# Tracing side-chain changes in a minibinder for a winged helix-turn-helix regulator

The starting design is a helical minibinder of 94 residues, and the prediction cannot place it on its target with any confidence. That target is a winged helix-turn-helix transcriptional regulator from Absicoccus, or possibly one domain of it. All structures and binding effects here are inferred by computation, and none has been observed.

Target sequence: MVVHMRTIQRINQINDEINCLYHAASTKMGLADSEMMILYLLHDHEKLSQSDIIQRTGMTKQTVNSAIRRMEKGGWIHLGKRTQHRRIISLTLLGKQVLQQVLGPFIQAEEKIFDDWSQEEINLFLKLNCRYRDQLRHIVDHLSSERR

Starting binder: SRISDAEIEEAIDFARKNISSLTDIQKKAILEILKKKAEQTKSLLAVMRYGAVGLAVFLGKPVGELTEEEVNDLALKDPEAREFLDFFRGLLNR

Folding the sequences together gives this model.
Amino acid sequence: MVVHMRTIQRINQINDEINCLYHAASTKMGLADSEMMILYLLHDHEKLSQSDIIQRTGMTKQTVNSAIRRMEKGGWIHLGKRTQHRRIISLTLLGKQVLQQVLGPFIQAEEKIFDDWSQEEINLFLKLNCRYRDQLRHIVDHLSSERR
Amino acid sequence: SRISDAEIEEAIDFARKNISSLTDIQKKAILEILKKKAEQTKSLLAVMRYGAVGLAVFLGKPVGELTEEEVNDLALKDPEAREFLDFFRGLLNR
């Protein structure tokens, strides 16, 4: 029996499967999902505030606070001095080792997914994803206008 | 022979609480517990954590305060620390 799915349903299924794969990866690395996401951000950004992490990841403040407390207790991160309502987070020596030895190989392997794609395939993939994102943003922006 | 999860956590907690005042006997005992538990586990994160605690024991300061410069200097000047680092490097590479 052939099941006909709407295009959005097919996209959502692929995204759910991808998210499950990232969760499986974090589990195999011995990292909570939140810890993996924070380390990934610190790979790309040497210093971040808690609010930067919330904004970039969409995790709740509670989830981010819990992960930061665990990571600080484990010796992975430094918590800088509080300014008015902001505290900077950076990696310790151990945190850098965790990033380089545990998450780093995964990041490198991820990028190698594209090694056997043509440049045309990569460009098209990026173009189509950007177009989808922009059209979705337009839809979301119109929801805001209607709900004043 | 085998180090339990409770035993390693007790040793790490003791080291952390007393890091600046460990005797040589205590340092040696803690370092041996760390090495034994590291051999027993397949967890990369656990091996890295146990290595970091051992470096903290050598340097007499908390894990979170260790710097790359201090660790490099320790490895150059202390043969026992160098052997410890080589042991852990060997575990991390397989």

Each mutant is built from the template, the best design so far, and compared with it. Changes are always in the binder.

## 1. E80→A

The change removes a negative charge from binder helix 5, where E80 has no assignable target contacts. Predicted binding is essentially unchanged. The mutant also lacks a reliable pose, so the starting design remains the template.

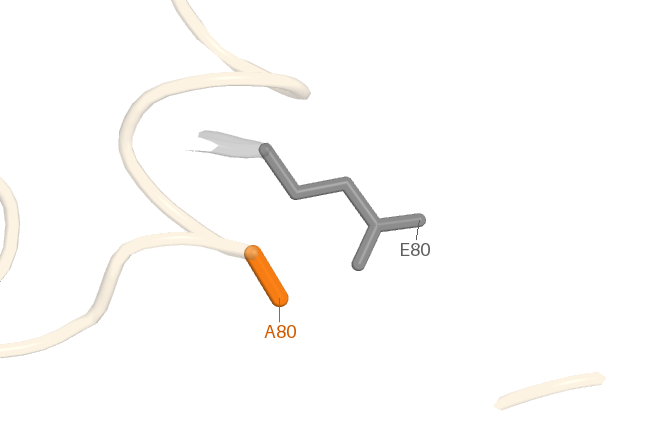
E80→A, with no target residue near enough to draw; close-ups show old side chains in gray, new ones in orange and target residues in blue. Only one of the repeated predictions is pictured each time, with dashes for its possible hydrogen bonds; the description keeps to bonds found in a majority of the models.

## 2. A52→V and L66→M

A52 in helix 3 gains a branched side chain, and the loop residue L66 becomes a more flexible methionine. Neither has a known partner. The mutant is predicted to bind more weakly and is dropped. With its placement still uncertain, there are no contacts to explain why.

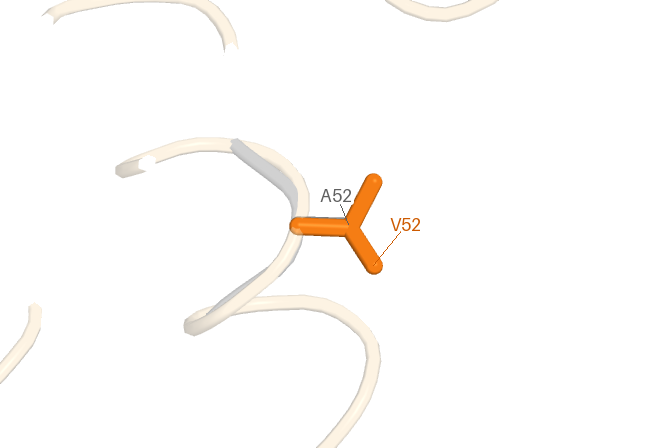
A52→V, with no target residue within drawing range.

## 3. E68→D and E83→A

E68 in helix 4 is shortened but stays acidic, while E83 in helix 5 loses its charge. Neither can be located against the target. The pair is computed to be unfavorable and is not kept. No dependable pose emerges. Aspartate generally supports a helix less well than glutamate, but its role here is a guess.

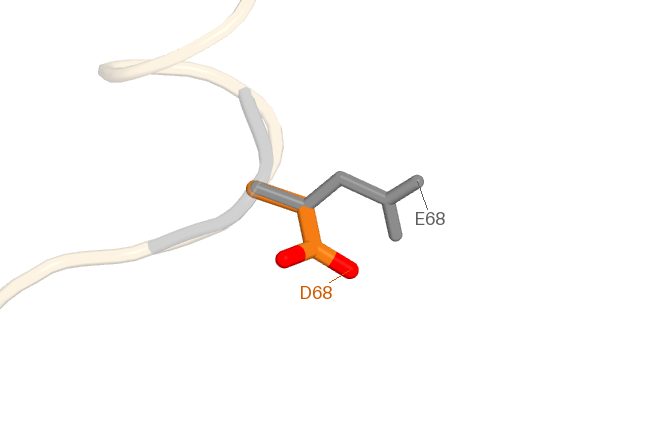
E68→D, with no target residue close enough to show.

## 4. L45→M and A52→V

Both changes keep helix 3 hydrophobic, at positions with no established contacts. By the score the mutant is inferior, and the template stays. The binder is still not reliably docked. A52→V is shared with mutant 2, which makes it a suspect, though it is not tested alone.

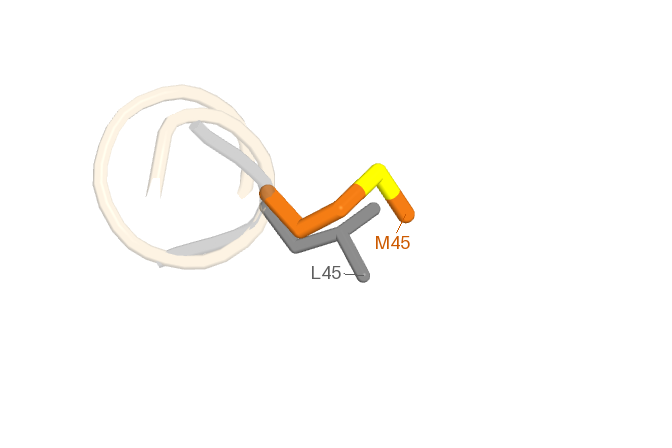
L45→M, with no target residue near enough to appear.

## 5. M48→L

Leucine replaces M48 in helix 3, which has no defined partner. This mutant is predicted to bind more tightly and becomes the template.

The binder now has a credible pose, with L48 packed against Q97, V98 and Q101 on a target helix. Leucine is branched and less flexible than methionine, and it probably fits more snugly against the valine and the nonpolar stems of the two glutamines.

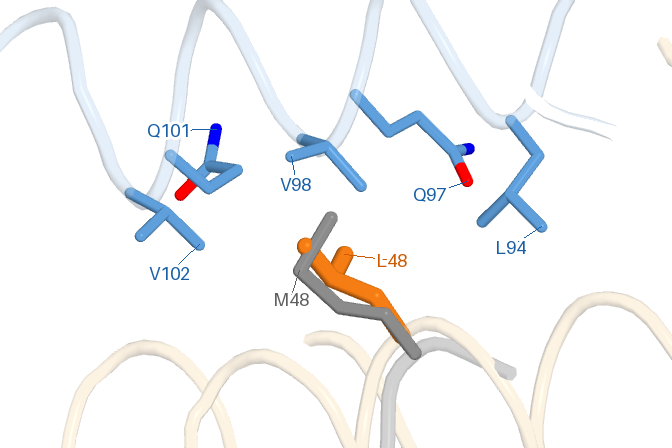
L48 from M48→L, with target L94, Q97, V98, Q101 and V102.

## 6. G64→S and L92→Q

The loop residue G64 grazes target G75 and T92, while binder L92 in helix 5 makes no lasting contact. Both become polar. Together the changes are expected to enhance affinity, and both are carried forward.

S64 brushes target H78 and T92, and Q92 lightly meets target Q101. Binder L44 also gains packing against Q101. Polar groups may suit these margins of the interface, but the gain cannot be assigned to either change.

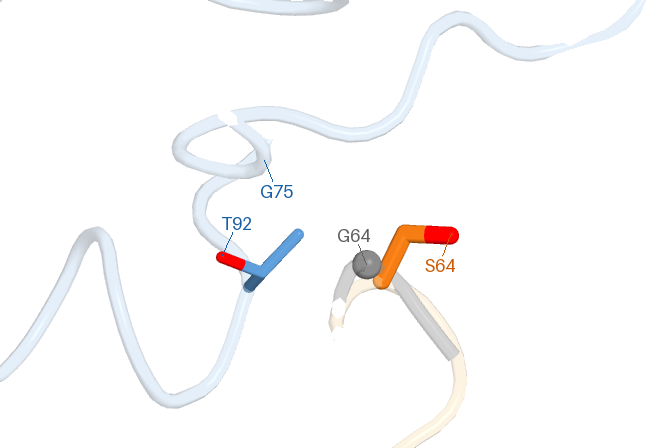
G64→S beside target G75 and T92.

## 7. L48→A and S64→G

L48, which rests on target Q97, V98 and Q101, is cut back to alanine. S64, in light contact with target H78 and T92, returns to glycine. The mutant is predicted to bind much more weakly, so the template stands.

No trustworthy pose remains. Because mutant 5 docks with glycine at position 64, the likelier cause is the gap left by removing most of L48.

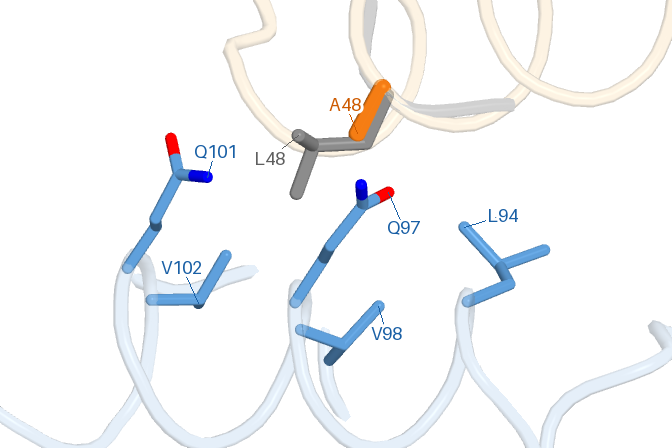
L48→A shown against target L94, Q97, V98, Q101 and V102.

## 8. V71→I

V71 in helix 4 just reaches target L93, and isoleucine adds one carbon. The change is computed to be strongly unfavorable and is set aside. The binder shifts, leaving I71 without a steady target contact. The extra bulk may be awkward in this particular template, though the contacts do not show how.

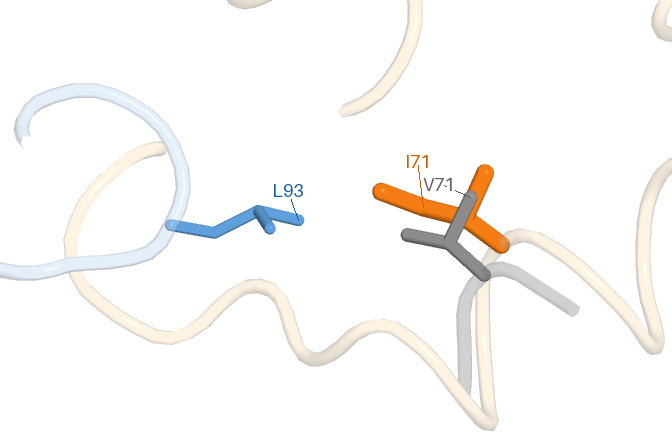
V71→I near target L93.

## 9. L44→M and L48→F

In helix 3, L44 packs against target Q101 and V102, and L48 against Q97, V98 and Q101. Substituting methionine and phenylalanine is expected to reduce affinity sharply, and neither is retained.

The prediction can no longer place the binder. An aromatic ring may be too bulky at position 48, or methionine may fit poorly at 44. The pair does not separate these possibilities.

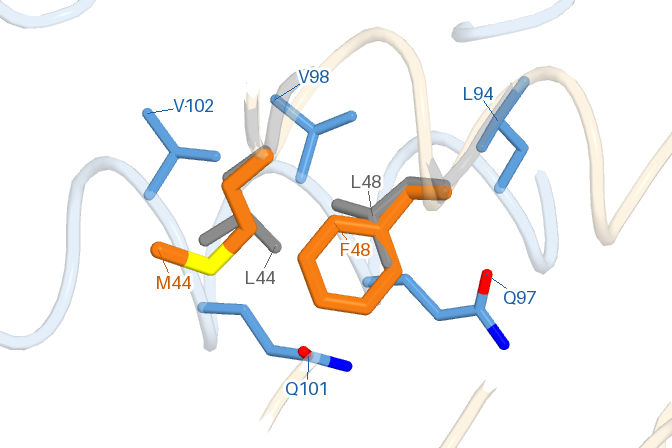
L48→F and L44→M with target L94, Q97, V98, Q101 and V102.

## 10. L85→K and Q92→F

Helix 5 gains a positive charge at L85, which has no regular target partner, and a ring at Q92, which grazes target Q101. The result is inferior by the score and is discarded.

The binder adopts a different pose in which neither new residue holds a contact. Lysine might disturb the binder's own packing, or position 92 might prefer a polar group.

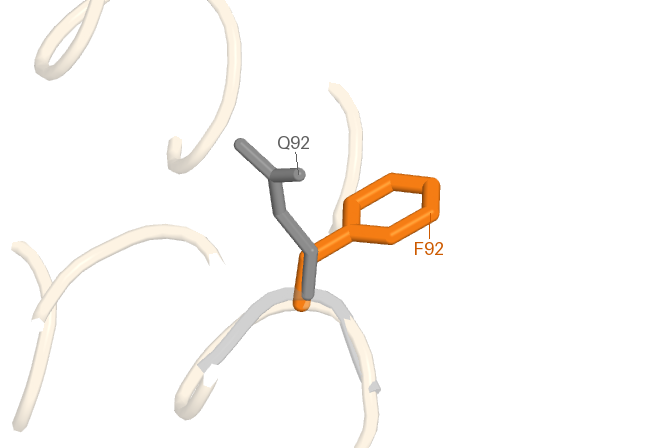
Q92→F, with no target residue in drawing range.

## 11. L45→F and A52→I

Two helix 3 residues are enlarged. L45 nestles among target G30, L31, W76, V98 and V102, and A52 lies against target L94. Much weaker binding is predicted, and the template is unchanged.

The mutant has no reliable pose. Both original side chains already meet the target closely, so larger ones plausibly hold the helix away from it, although either change could be responsible.

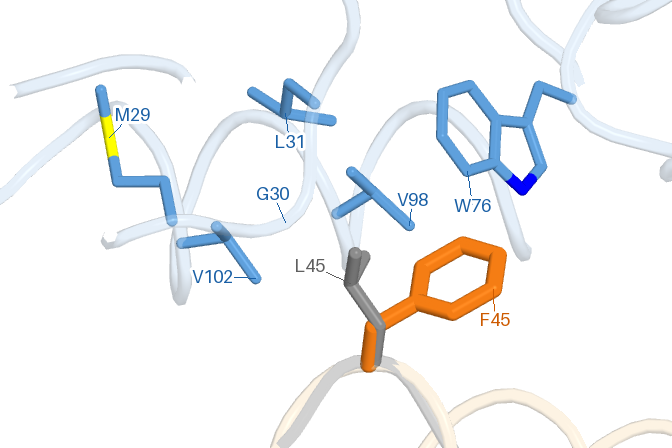
L45→F amid target M29, G30, L31, W76, V98 and V102.

## 12. L66→A

The loop residue L66, which only skims target L93, is trimmed to alanine. This is computed to be highly unfavorable, and leucine stays.

A66 keeps no steady contact, and the pose shifts. Packing is lost between binder L45 and target V102, binder L48 and target Q101, and binder V63 and target L94. These wider losses suggest that L66 helps support the binding surface despite its slight direct contact.

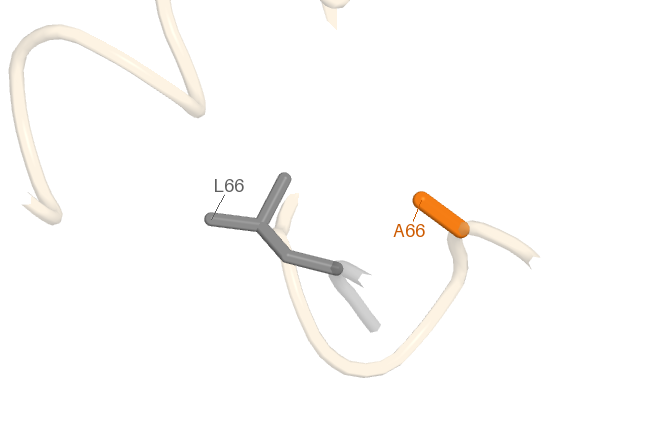
L66→A, with no target residue close enough to draw.

## 13. E68→Y and V71→F

E68 and V71 in helix 4 each touch target L93 lightly, and both become aromatic. A large reduction in affinity is expected, so the pair is rejected. The binder's placement becomes uncertain. Two rings may overcrowd the space beside L93, and the lost charge could also matter.

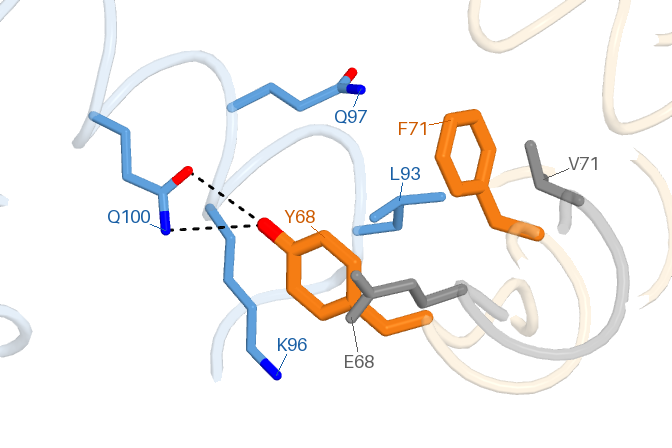
E68→Y and V71→F with target L93, K96, Q97 and Q100.

## 14. A15→V and L74→A

A15 in helix 1 grows and L74 in helix 4 shrinks. Neither is in steady contact with the target. The mutant is superior by the score and takes over as the template.

The new residues make no steady contacts either, so the interface offers no direct explanation. One possibility is that redistributing hydrophobic bulk adjusts how the binder's helices sit together.

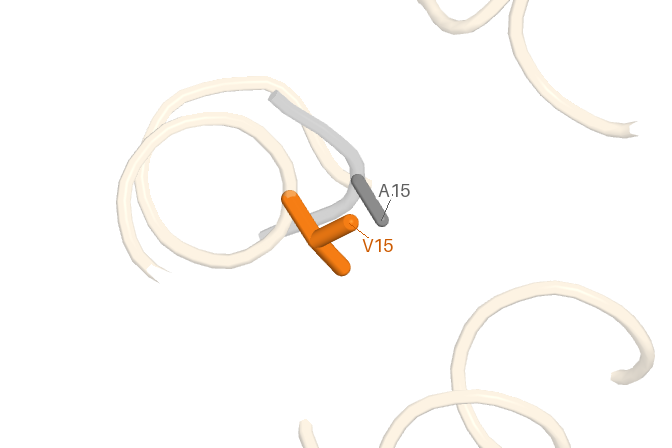
A15→V, with no target residue near enough to show.

## 15. T67→F

T67, in the loop before helix 4, brushes target L93. With phenylalanine there, the mutant is predicted to bind far more weakly and is not adopted. It cannot be docked with confidence. The ring may crowd L93, and a threonine just before a helix often caps it with a hydrogen bond that phenylalanine's side chain cannot make.

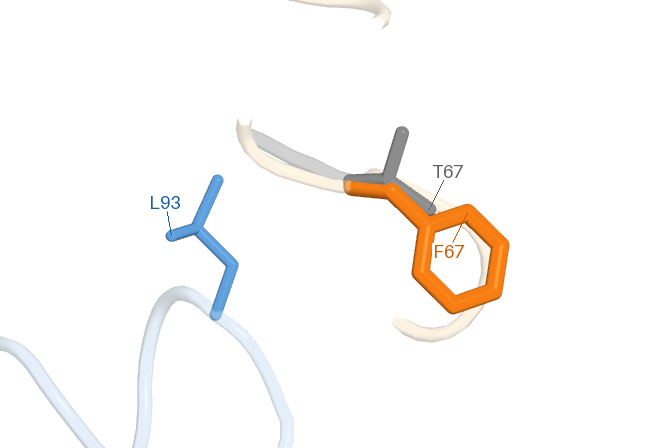
T67→F next to target L93.

## 16. V71→I

The change from mutant 8 is now made in a template carrying V15 and A74, where V71 still grazes target L93. It is computed to be favorable, and I71 joins the template.

I71 keeps the light contact with L93, while R16 in binder helix 1 gains packing against target K73. Only positions 15 and 74 distinguish this mutant from mutant 8. Perhaps the smaller A74, about one helical turn away, leaves room for isoleucine.

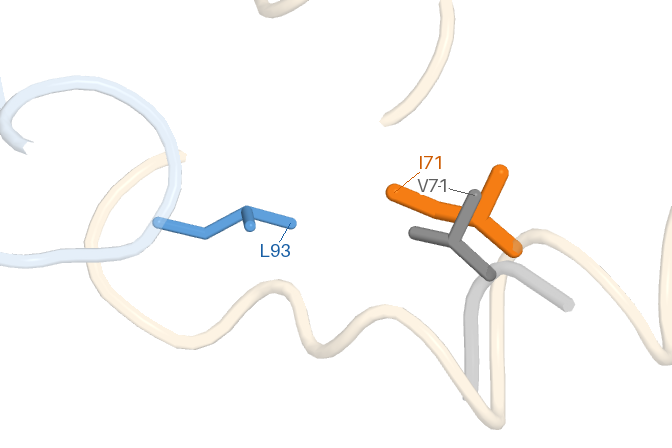
V71→I alongside target L93.

## 17. R49→H and I71→L

R49 in helix 3 lightly touches target L94, and I71 does the same with target L93. Changing them to histidine and leucine is expected to reduce affinity greatly, so neither is kept.

H49 grazes target G74 and L94. Binder L71 and L66 now pack against target L93, and binder L45 against target V102. Binder R16 loses its packing with target K73, along with the close approach of their positive charges. That lost packing may matter, but the contacts do not readily explain so large a decline.

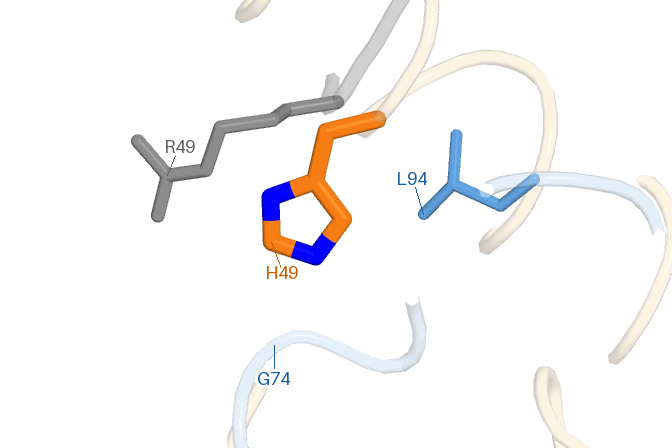
R49→H with target G74 and L94.

## What the predictions favor against this target

The best design is mutant 16, which carries A15→V, M48→L, G64→S, V71→I, L74→A and L92→Q. It has a confidently modelled interface and is predicted to bind far more tightly than the starting design.

Final binder: SRISDAEIEEAIDFVRKNISSLTDIQKKAILEILKKKAEQTKSLLAVLRYGAVGLAVFLGKPVSELTEEEINDAALKDPEAREFLDFFRGLQNR

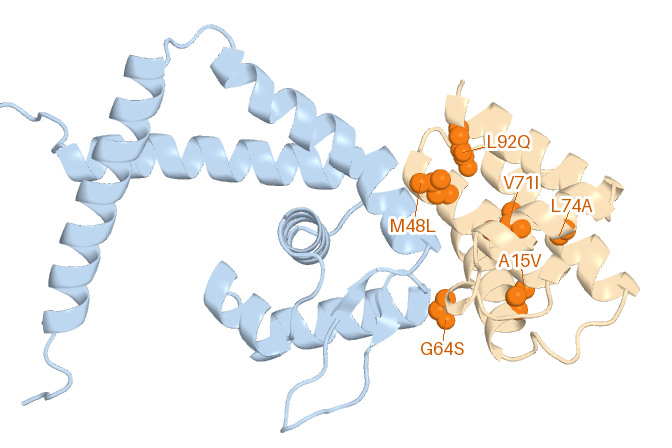
The final complex, with the target in pale blue, the binder in pale orange and side chains that differ from the start as orange spheres.

The predictions favor a largely hydrophobic interface carried by binder helix 3. L44 covers target Q101 and V102, L45 meets target G30, L31, W76 and V98, and L48 lies on target Q97, V98 and Q101. Binder A52 and the loop residue V63 both pack against target L94. Binder R16 rests against target K73 despite their like charges, presumably through the nonpolar parts of their side chains.

The evidence is clearest for leucine at position 48, where it outperforms methionine in a single change. Leucines at 44 and 45 and a small residue at 52 are also favored, though the alternatives are tested only in pairs. Around the edge, the predictions support leucine at 66, threonine at 67 and the polar pair S64 and Q92. Isoleucine at 71 helps only in the template with V15 and A74.

The changes to avoid are trimming L66, probably trimming L48, and adding aromatic bulk at the interface. Every mutant that introduces phenylalanine or tyrosine is predicted to bind more weakly, so compact aliphatic side chains appear to suit this surface best.